Nanobody changes against a superoxide reductase

The target is superoxide reductase from Eubacteriales, possibly a single domain of the protein. The site is a patch of strands and adjoining loops that mixes acidic, basic and aromatic side chains. All structures and shifts in binding described here are computed, and none has been checked by experiment.

Target sequence: MTNGNMKKMRFYRCPACGNLLFSTDDADVTCCGAKLTNLVMHKPDEENALQIEHSDGEWYITAPHEMHREHYISFVAFLAGDTMIVKKQYPEWGLDVRLPYIRHGMLLWYCTRDGLFYQNI

Starting nanobody: QVQLQESGGGLVQAGGSLRLSCAASGTTISRNPAGWYRQAPGKEREFVATITRLGNTNYADSVKGRFTISRDNAKNTVYLQMNSLKPEDTAVYYCAVLVYEGRGGGGPSEYWGQGTQVTVSS

Predicted starting complex, target first:
């Protein structure tokens, strides 16, 4: 998080249905009958790293990461200033995300196997 | 505007090979993800292979190691090389491209070809 109230954003993933949830501050979150805990953000390892490129006034985000129903990146989020952009991802198609070119933001992405990752850009 | 034309299908003996082609017009495949799906009679359309802008590939387990997706940017064409073909590979094969129209923030449009028949005899 770089600015404003984005420091208090919390993220949750329901293990039963796969739902992505977020709150703007601490909250009690329930999905599919279970209380969810705030996801811990990790720095990426080599397997979970994204390829991030600026081209034509956009961020282009790809990865060699596997994108199968049992193991894929299910969303990419971009937090910059007072704005959050979430790009839901689907298995079968490889990761290929375009975002507005806003410098000084944070990328977040969730691997269904390895959890939530982040990188400042 | 965006059009996809498949070719290269046909009848082949089990263990044989075919190469499918998908010629695109109205878009540049070097900037867009592309893929192949297939549908056998009475079955749902199933994923076969996809390729991203930077060349990252993804394959269904049933074809991994036997099929290869690639593209030729100069010809604006996507390929599916199918080796070691089995009767269960018999299906209509469809080419697909995800086309991003406009700048960041928007999702892509899906475009599909008409399909090409592949029949693998035992």
């Amino acid at each position: 998080m770089t600015n404003g109230n984005m420091k208090k954003m919390r993220f949750y993933r329901c293990p039963a249905c796969g739902n992505l949830l977020f709150s703007t501050d601490d909250a009690d979150v329930t999905c599919c009958g279970a209380k969810l805990t705030n996801l811990v953000m990790h720095k990426p390892d080599e397997e979970n790293a994204l390829q991030i490129e600026h081209s034509d006034g956009e961020w282009y985000i790809t990865a060699p990461h596997e994108m199968h129903r049992e193991h894929y990146i299910s969303f990419v989020a971009f937090l910059a200033g007072d704005t959050m952009i979430v790009k839901k991802q689907y298995p079968e198609w490889g990761l290929d995300v375009r975002l507005p070119y806003i410098r000084h933001g944070m990328l977040l992405w969730y691997c269904t196997r390895d959890g939530l990752f982040y990188q400042n850009i | 505007q965006v059009q996809l034309q498949e070719s290269g299908g046909g009848l082949v003996q089990a263990g044989g090979s075919l190469r499918l082609s998908c010629a695109a017009s109205g878009t540049t495949i070097s900037r867009n993800p592309a893929g192949w799906y297939r549908q056998a009679p009475g079955k749902e359309r199933e994923f076969v292979a996809t390729i991203t802008r930077l060349g990252n590939t993804n394959y269904a387990d049933s074809v991994k190691g036997r099929f290869t997706i690639s593209r030729d940017n100069a010809k604006n064409t996507v390929y599916l090389q199918m080796n070691s073909l089995k009767p269960e590979d018999t299906a209509v094969y469809y080419c697909a491209v995800l086309v991003y129209e406009g700048r960041g923030g928007g999702g892509p449009s899906e475009y599909w070809g008409q399909g090409t028949q592949v029949t693998v005899s035992s």

Numbering runs sequentially along each chain, not by an antibody scheme. At the start, the binder's CDR1 reaches target Asp56, CDR2 lies along target Tyr60 to His68, and the framework and all three CDRs meet target Trp93. Every change is in the binder, and each mutant is made from and compared with the baseline, the best design so far.

Q: What do Y59G, L98V and G105N do? Tyr59 in CDR2 grazes target His68. In CDR3, Leu98 packs on target Trp93, and Gly105 brushes target Lys87 and Pro100.

A: Predicted affinity is lower, and the start remains the baseline. The mutant cannot be placed reliably on the target. Less cover for target Trp93 is one possible cause.

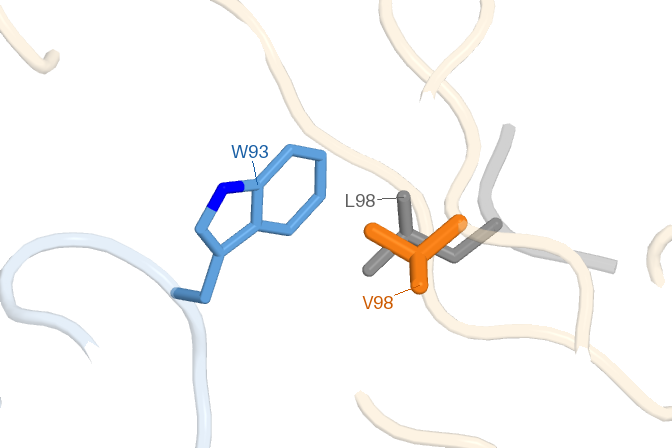
L98V beside target Trp93, with the old side chain gray, the new one orange and the target blue. Dashes in these pictures mark polar contacts in a single prediction; some don't hold up in repeat predictions, and the text doesn't count them.

Q: What about T52V, E101Y and G105Y? Thr52 in CDR2 rests on target Gly94, Glu101 in CDR3 has no lasting contact, and Gly105 hardly reaches the target.

A: This is expected to be a much stronger binder, and it becomes the baseline. Val52 packs on target Asp96 as well as Gly94, Tyr105 packs on target Pro100, and Tyr101 stays free. Binder Arg53 gains a hydrogen bond to target Tyr60. Added nonpolar packing plausibly helps, though no single change can be credited.

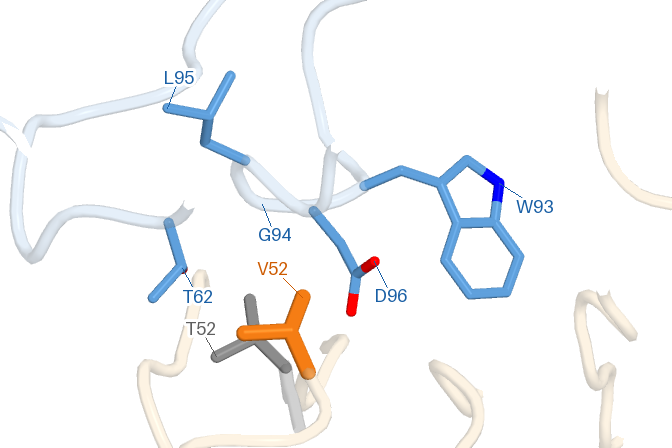
T52V with target Thr62 and Trp93 to Asp96.

Q: How do L98R and G107Y fare in CDR3? Leu98 lies against target Trp93, and Gly107 has no regular partner.

A: The pair is computed to be favorable and is carried forward. Binder Arg98 still packs on target Trp93, while Tyr107 finds no partner. Binder Leu54 now touches target Tyr60, and Arg53 loses its bond to it. Arginine can lay its flat, charged end against an aromatic ring, which may contribute.

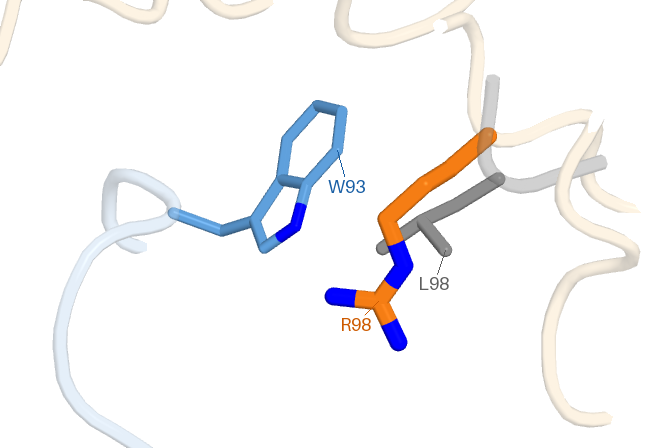
L98R beside target Trp93.

Q: What follows from L54G and N56Y in CDR2? Leu54 packs on target Tyr60 and Thr62. Asn56 hydrogen-bonds to target Gln51, Thr62 and the Ala63 backbone, and touches Pro64.

A: The mutant is inferior by the score. Gly54 loses contact, and Tyr56 packs on the same patch without the hydrogen bonds. Either loss could loosen CDR2.

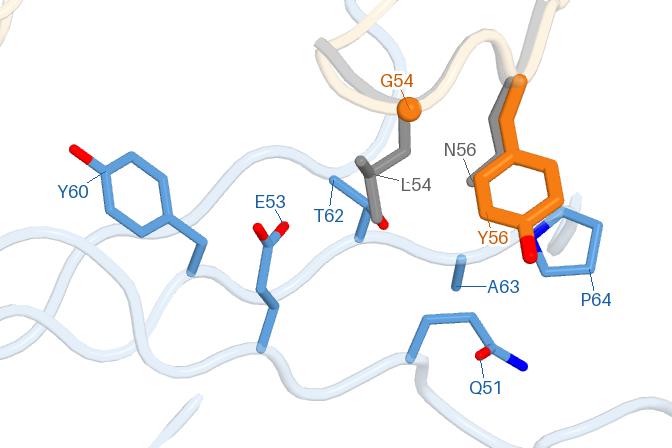
L54G and N56Y with target Gln51, Glu53, Tyr60 and Thr62 to Pro64.

Q: Suppose N56Y comes with R98K and Y105G? Asn56 has its hydrogen bonds, binder Arg98 lies on target Trp93, and Tyr105 on target Pro100.

A: By the model, binding is less likely. Lys98 keeps the tryptophan contact, but Tyr56 only packs, Gly105 barely reaches the target, and binder Leu54 leaves target Tyr60 and Thr62. A less secure CDR2 may be responsible.

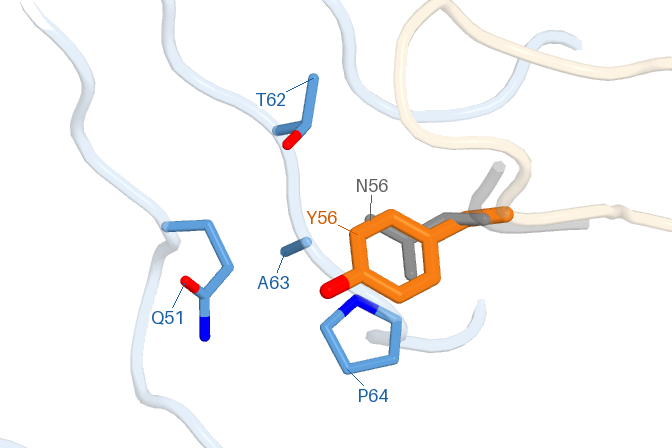
N56Y with target Gln51, Thr62, Ala63 and Pro64.

Q: What happens with G35A and Y100D? Gly35 in CDR1 skims target Trp93. Tyr100 in CDR3 hydrogen-bonds to the target's Asp96 backbone and packs on its Asp96 and Arg98.

A: Predicted affinity is far lower. Ala35 packs on target Trp93, and Asp100 forms a salt bridge with target Lys87 and a backbone bond to target Arg98, but leaves Asp96. The new charge pair apparently cannot offset losing the tyrosine, crowding the tryptophan, or both.

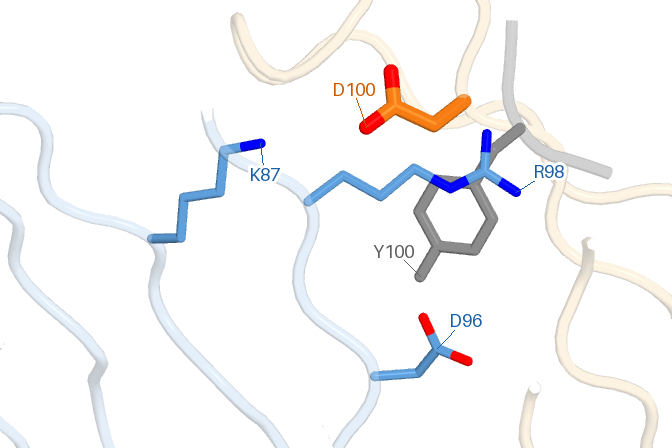
Y100D with target Lys87, Asp96 and Arg98.

Q: And N56Y with Y105G, leaving binder Arg98 in place? Asn56 bonds around target Thr62, and Tyr105 covers target Pro100.

A: The combination is computed to be unfavorable. Tyr56 again packs without hydrogen bonds, and Gly105 just brushes target Lys87. R98K is therefore not needed for a decline, and the missing Asn56 bonds are a reasonable suspect.

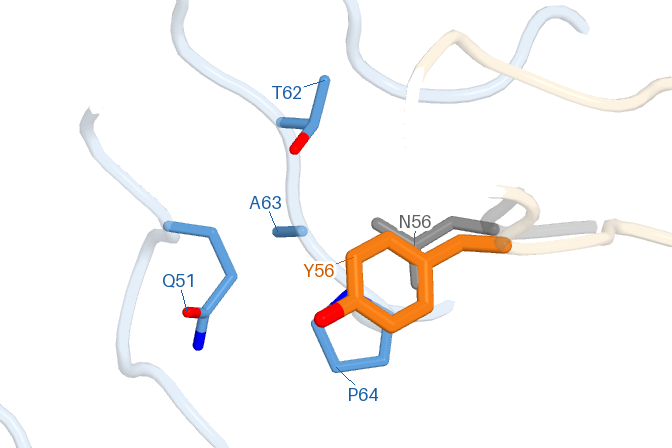
N56Y near target Gln51 and Thr62 to Pro64.

Q: How does CDR3 take Y100F and G102P? Tyr100 bonds to the target's Asp96 backbone, and Gly102 grazes target Glu58.

A: A weaker binder is expected. Phe100 still packs on target Arg98 but has no hydroxyl for the Asp96 bond, and Pro102 makes no lasting contact. The hydroxyl may matter, although proline could also constrain the loop.

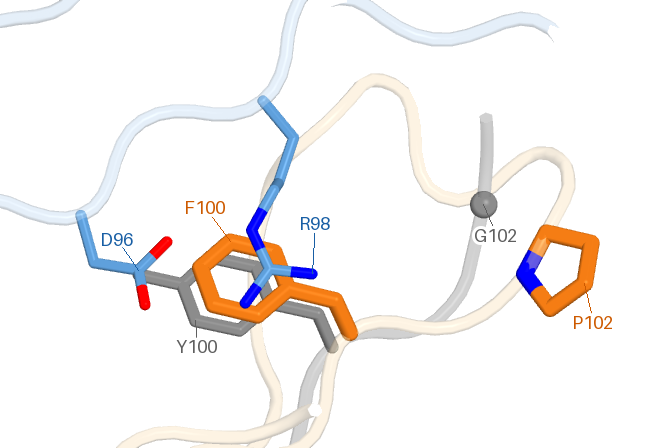
Y100F and G102P with target Asp96 and Arg98.

Q: What if Y100F joins V52A and G104L? Tyr100 and Val52 both touch target Asp96, Val52 also meets target Gly94, and the Gly104 backbone bonds to target Glu58 and Lys87.

A: This mutant is far inferior by the score, and no dependable complex emerges. Alanine offers less packing, and leucine may not fit where glycine brings the backbone close, but these remain guesses.

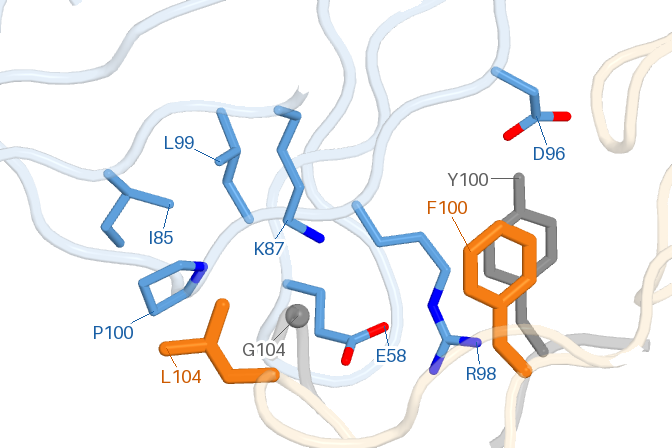
G104L and Y100F with target Glu58, Lys87 and Asp96 to Pro100.

Q: What comes of T50D, N58Q and Y100Q? In CDR2, Thr50 bonds to the target backbone at Glu92 and Gly94 and packs on Trp93, while Asn58 bonds to it at Met67 and Glu92. Tyr100 bonds to it at Asp96.

A: The model makes binding much less likely and settles on no clear arrangement. All three changes alter backbone-binding side chains, and Asp50 would put a negative charge near target Glu92, a likely repulsion.

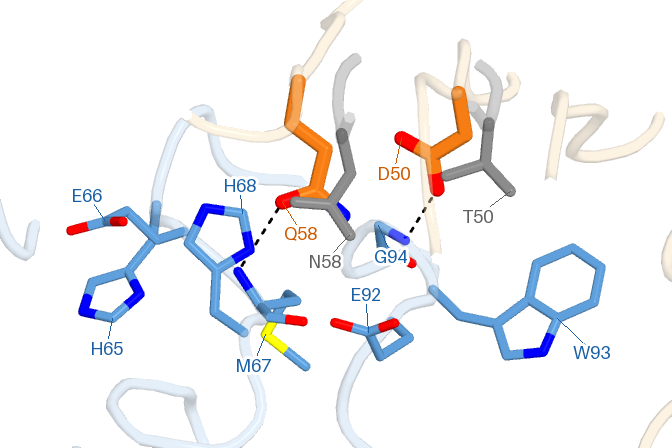
T50D and N58Q with target His65 to His68 and Glu92 to Gly94.

Q: Where do N56Y and R103V lead? Asn56 bonds to target Gln51, Thr62 and Ala63, and Arg103 in CDR3 bonds to the target's Asp56 backbone.

A: Predicted affinity is about level, so the baseline stands. Tyr56 hydrogen-bonds to target Gln51 this time, and Val103 packs on target Gly57 and Glu58. The two changes may be neutral or may cancel.

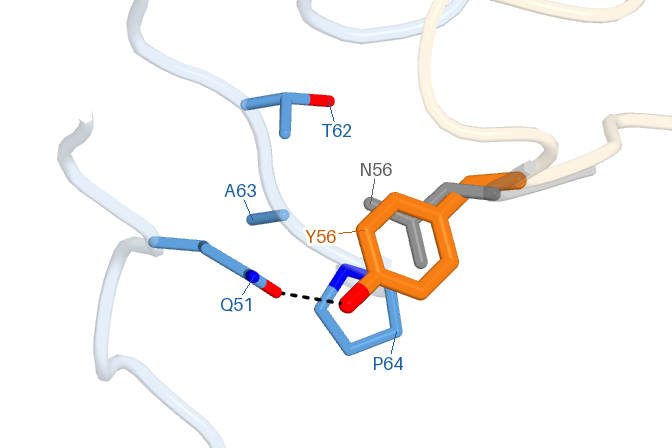
N56Y alongside target Gln51, Thr62, Ala63 and Pro64.

Q: What is the effect of V52I, L54K and Y100H? Val52 packs on target Gly94 and Asp96, Leu54 on target Tyr60 and Thr62, and Tyr100 on target Asp96 and Arg98.

A: The set is unfavorable in the computation. Ile52 keeps the valine's contacts, and Lys54 gains a salt bridge with target Glu53 and bonds to target Gln51 and Thr62. However, binder Asn56 loses those same partners, and His100 loses target Asp96. Lysine seems to displace its neighbor's bonds, limiting any gain.

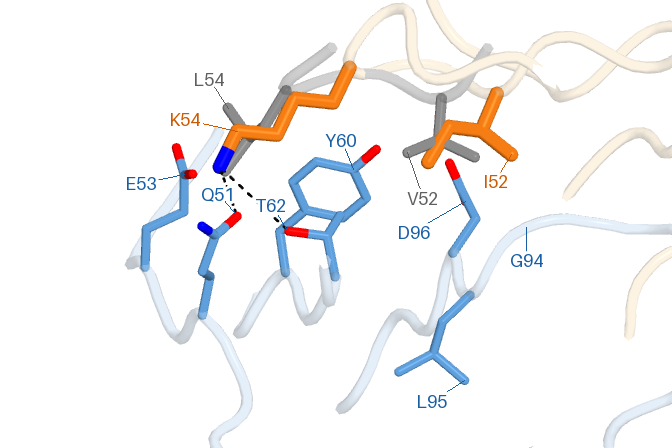
L54K and V52I with target Gln51, Glu53, Tyr60, Thr62, Gly94 and Asp96.

Q: How about N56L and R98W? Asn56 hydrogen-bonds around target Thr62, and binder Arg98 rests on target Trp93.

A: The expectation is a much weaker binder, with no trustworthy placement. Leucine's side chain cannot hydrogen-bond, and tryptophan may be too bulky for position 98.

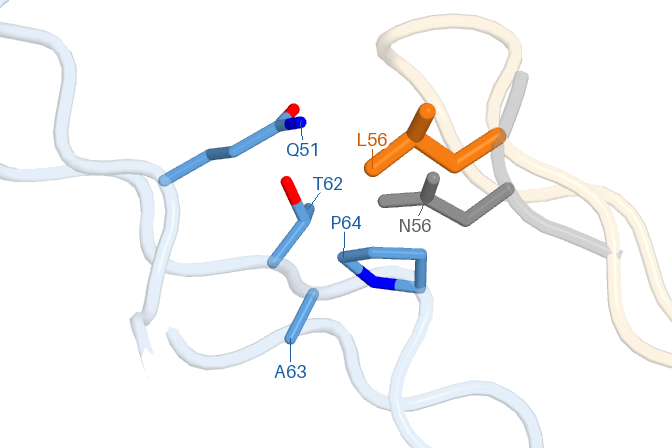
N56L with target Gln51 and Thr62 to Pro64.

Q: What do N58I and Y105L bring? Asn58 bonds to the target backbone at Met67 and Glu92, and Tyr105 packs on target Pro100.

A: Predicted affinity is much lower. Leu105 preserves the proline contact, but Ile58 only skims the target, and binder Thr50 loses its bond to target Glu92. This points toward position 58, where the amide appears to tie two target loops to the binder.

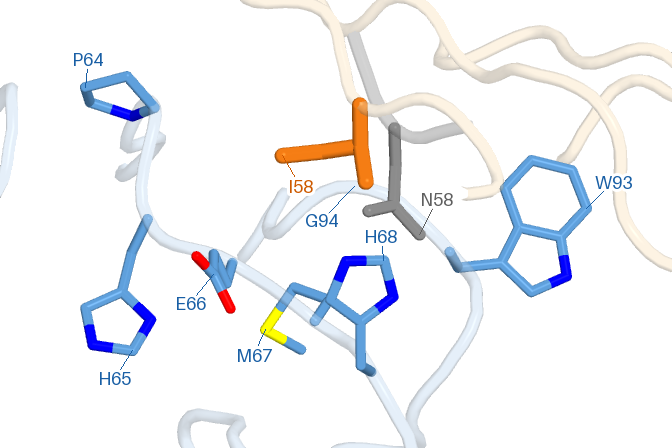
N58I with target Pro64 to His68, Trp93 and Gly94.

Q: What about N58S, Y101E and R103G? Asn58 bridges target Met67 and Glu92, Tyr101 has no partner, and Arg103 bonds to the target's Asp56 backbone.

A: By the score, the mutant is inferior. Ser58 barely reaches target His68, Glu101 stays free, and the Gly103 backbone bonds to target Glu58. Binder Thr50 again loses its Glu92 bond. Serine is polar but probably too short to replace asparagine.

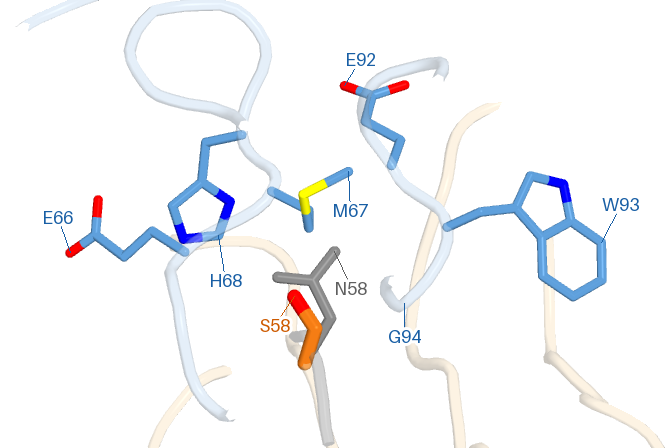
N58S with target Glu66 to His68 and Glu92 to Gly94.

Q: How does CDR1 respond to R31N and G35P? Arg31 forms a salt bridge with target Asp56 and a backbone bond to target Arg98, and Gly35 lightly touches target Trp93.

A: Binding becomes far less likely, by the model. Asn31 keeps only the backbone bond, and Pro35 packs on the tryptophan. Binder Thr50, Asn56 and Asn58 each lose a bond to the target backbone, suggesting a wider disturbance than the missing salt bridge.

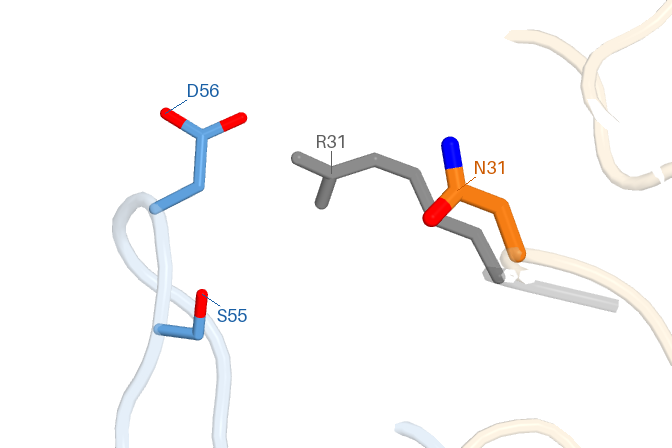
R31N with target Ser55 and Asp56.

Q: What results from G35N and Y59F? Gly35 sits near target Trp93, and the Tyr59 backbone bonds to target His68.

A: The pair is computed to be highly unfavorable, and its position on the target is uncertain. Phenylalanine could keep a backbone bond, so suspicion falls on position 35. Alanine, proline and asparagine there all accompany large declines, perhaps for lack of room, though none appears alone.

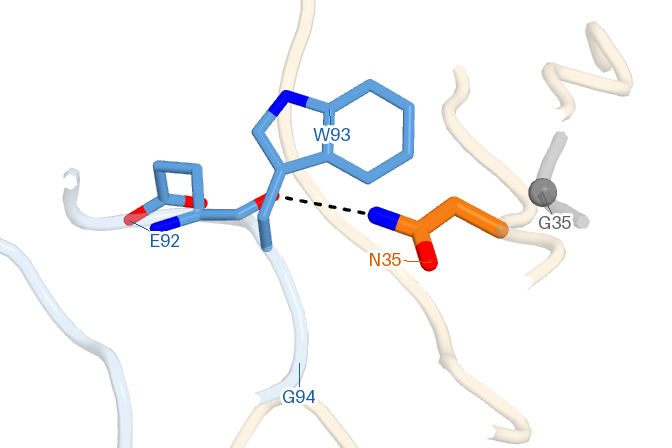
G35N with target Glu92, Trp93 and Gly94.

Q: What happens when R103V is paired with Y105G? Arg103 bonds to the target's Asp56 backbone, and Tyr105 packs on target Pro100.

A: Predicted affinity is higher, and this becomes the baseline. Val103 packs on target Gly57 and Glu58, Gly105 makes only glancing contacts, and binder Arg53 gains a salt bridge with target Glu58. Removing Arg103 may free that acidic region for Arg53. Tyr105 is dispensable here, which fits N56Y being the liability in their earlier pairings.

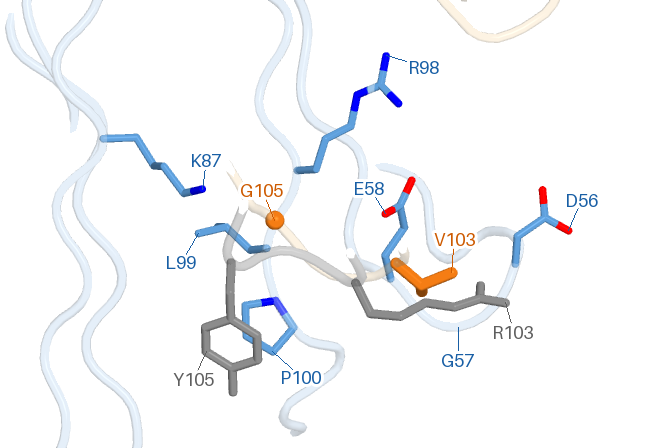
R103V and Y105G with target Asp56 to Glu58, Lys87 and Arg98 to Pro100.

That mutant is the best overall, carrying T52V, L98R, E101Y, R103V and G107Y. It is expected to be a much stronger binder than the start, with moderate confidence in the modelled interface.

Final nanobody: QVQLQESGGGLVQAGGSLRLSCAASGTTISRNPAGWYRQAPGKEREFVATIVRLGNTNYADSVKGRFTISRDNAKNTVYLQMNSLKPEDTAVYYCAVRVYYGVGGGYPSEYWGQGTQVTVSS

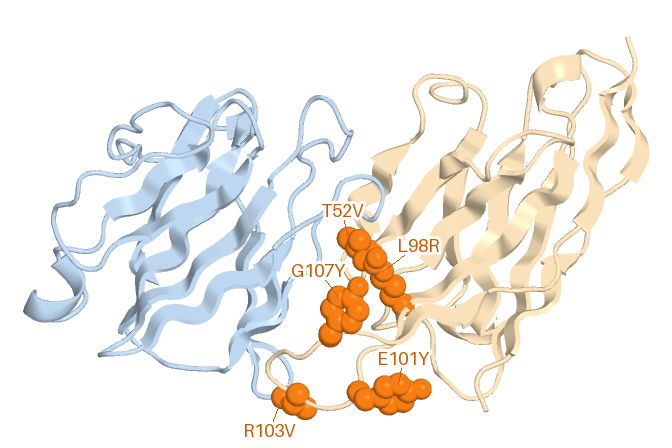
The final complex, with the target pale blue, the binder pale orange and side chains that differ from the start as orange spheres.

What does this target want from a binder? The predictions favor enclosing target Trp93 with binder Pro33, Tyr37, Thr50, Ala96 and Arg98, while position 35 stays glycine. They favor polar side chains that reach the target backbone: Thr50, Asn56, Asn58 and Tyr100. Moderate nonpolar side chains suit the packing sites, with Val52 on target Gly94 and Asp96, Leu54 on target Tyr60 and Thr62, and Val103 on target Gly57 and Glu58. Binder Arg31 and Arg53 complement target Asp56 and Glu58. Contacts do not explain any benefit from Tyr101 or Tyr107.

The predictions argue against bulk at 35 or 104, acid at 50, replacing Asn58 or Tyr100, and trading the hydrogen bonds of Asn56 for packing. Since every mutant combines changes, these single-position preferences remain inferences.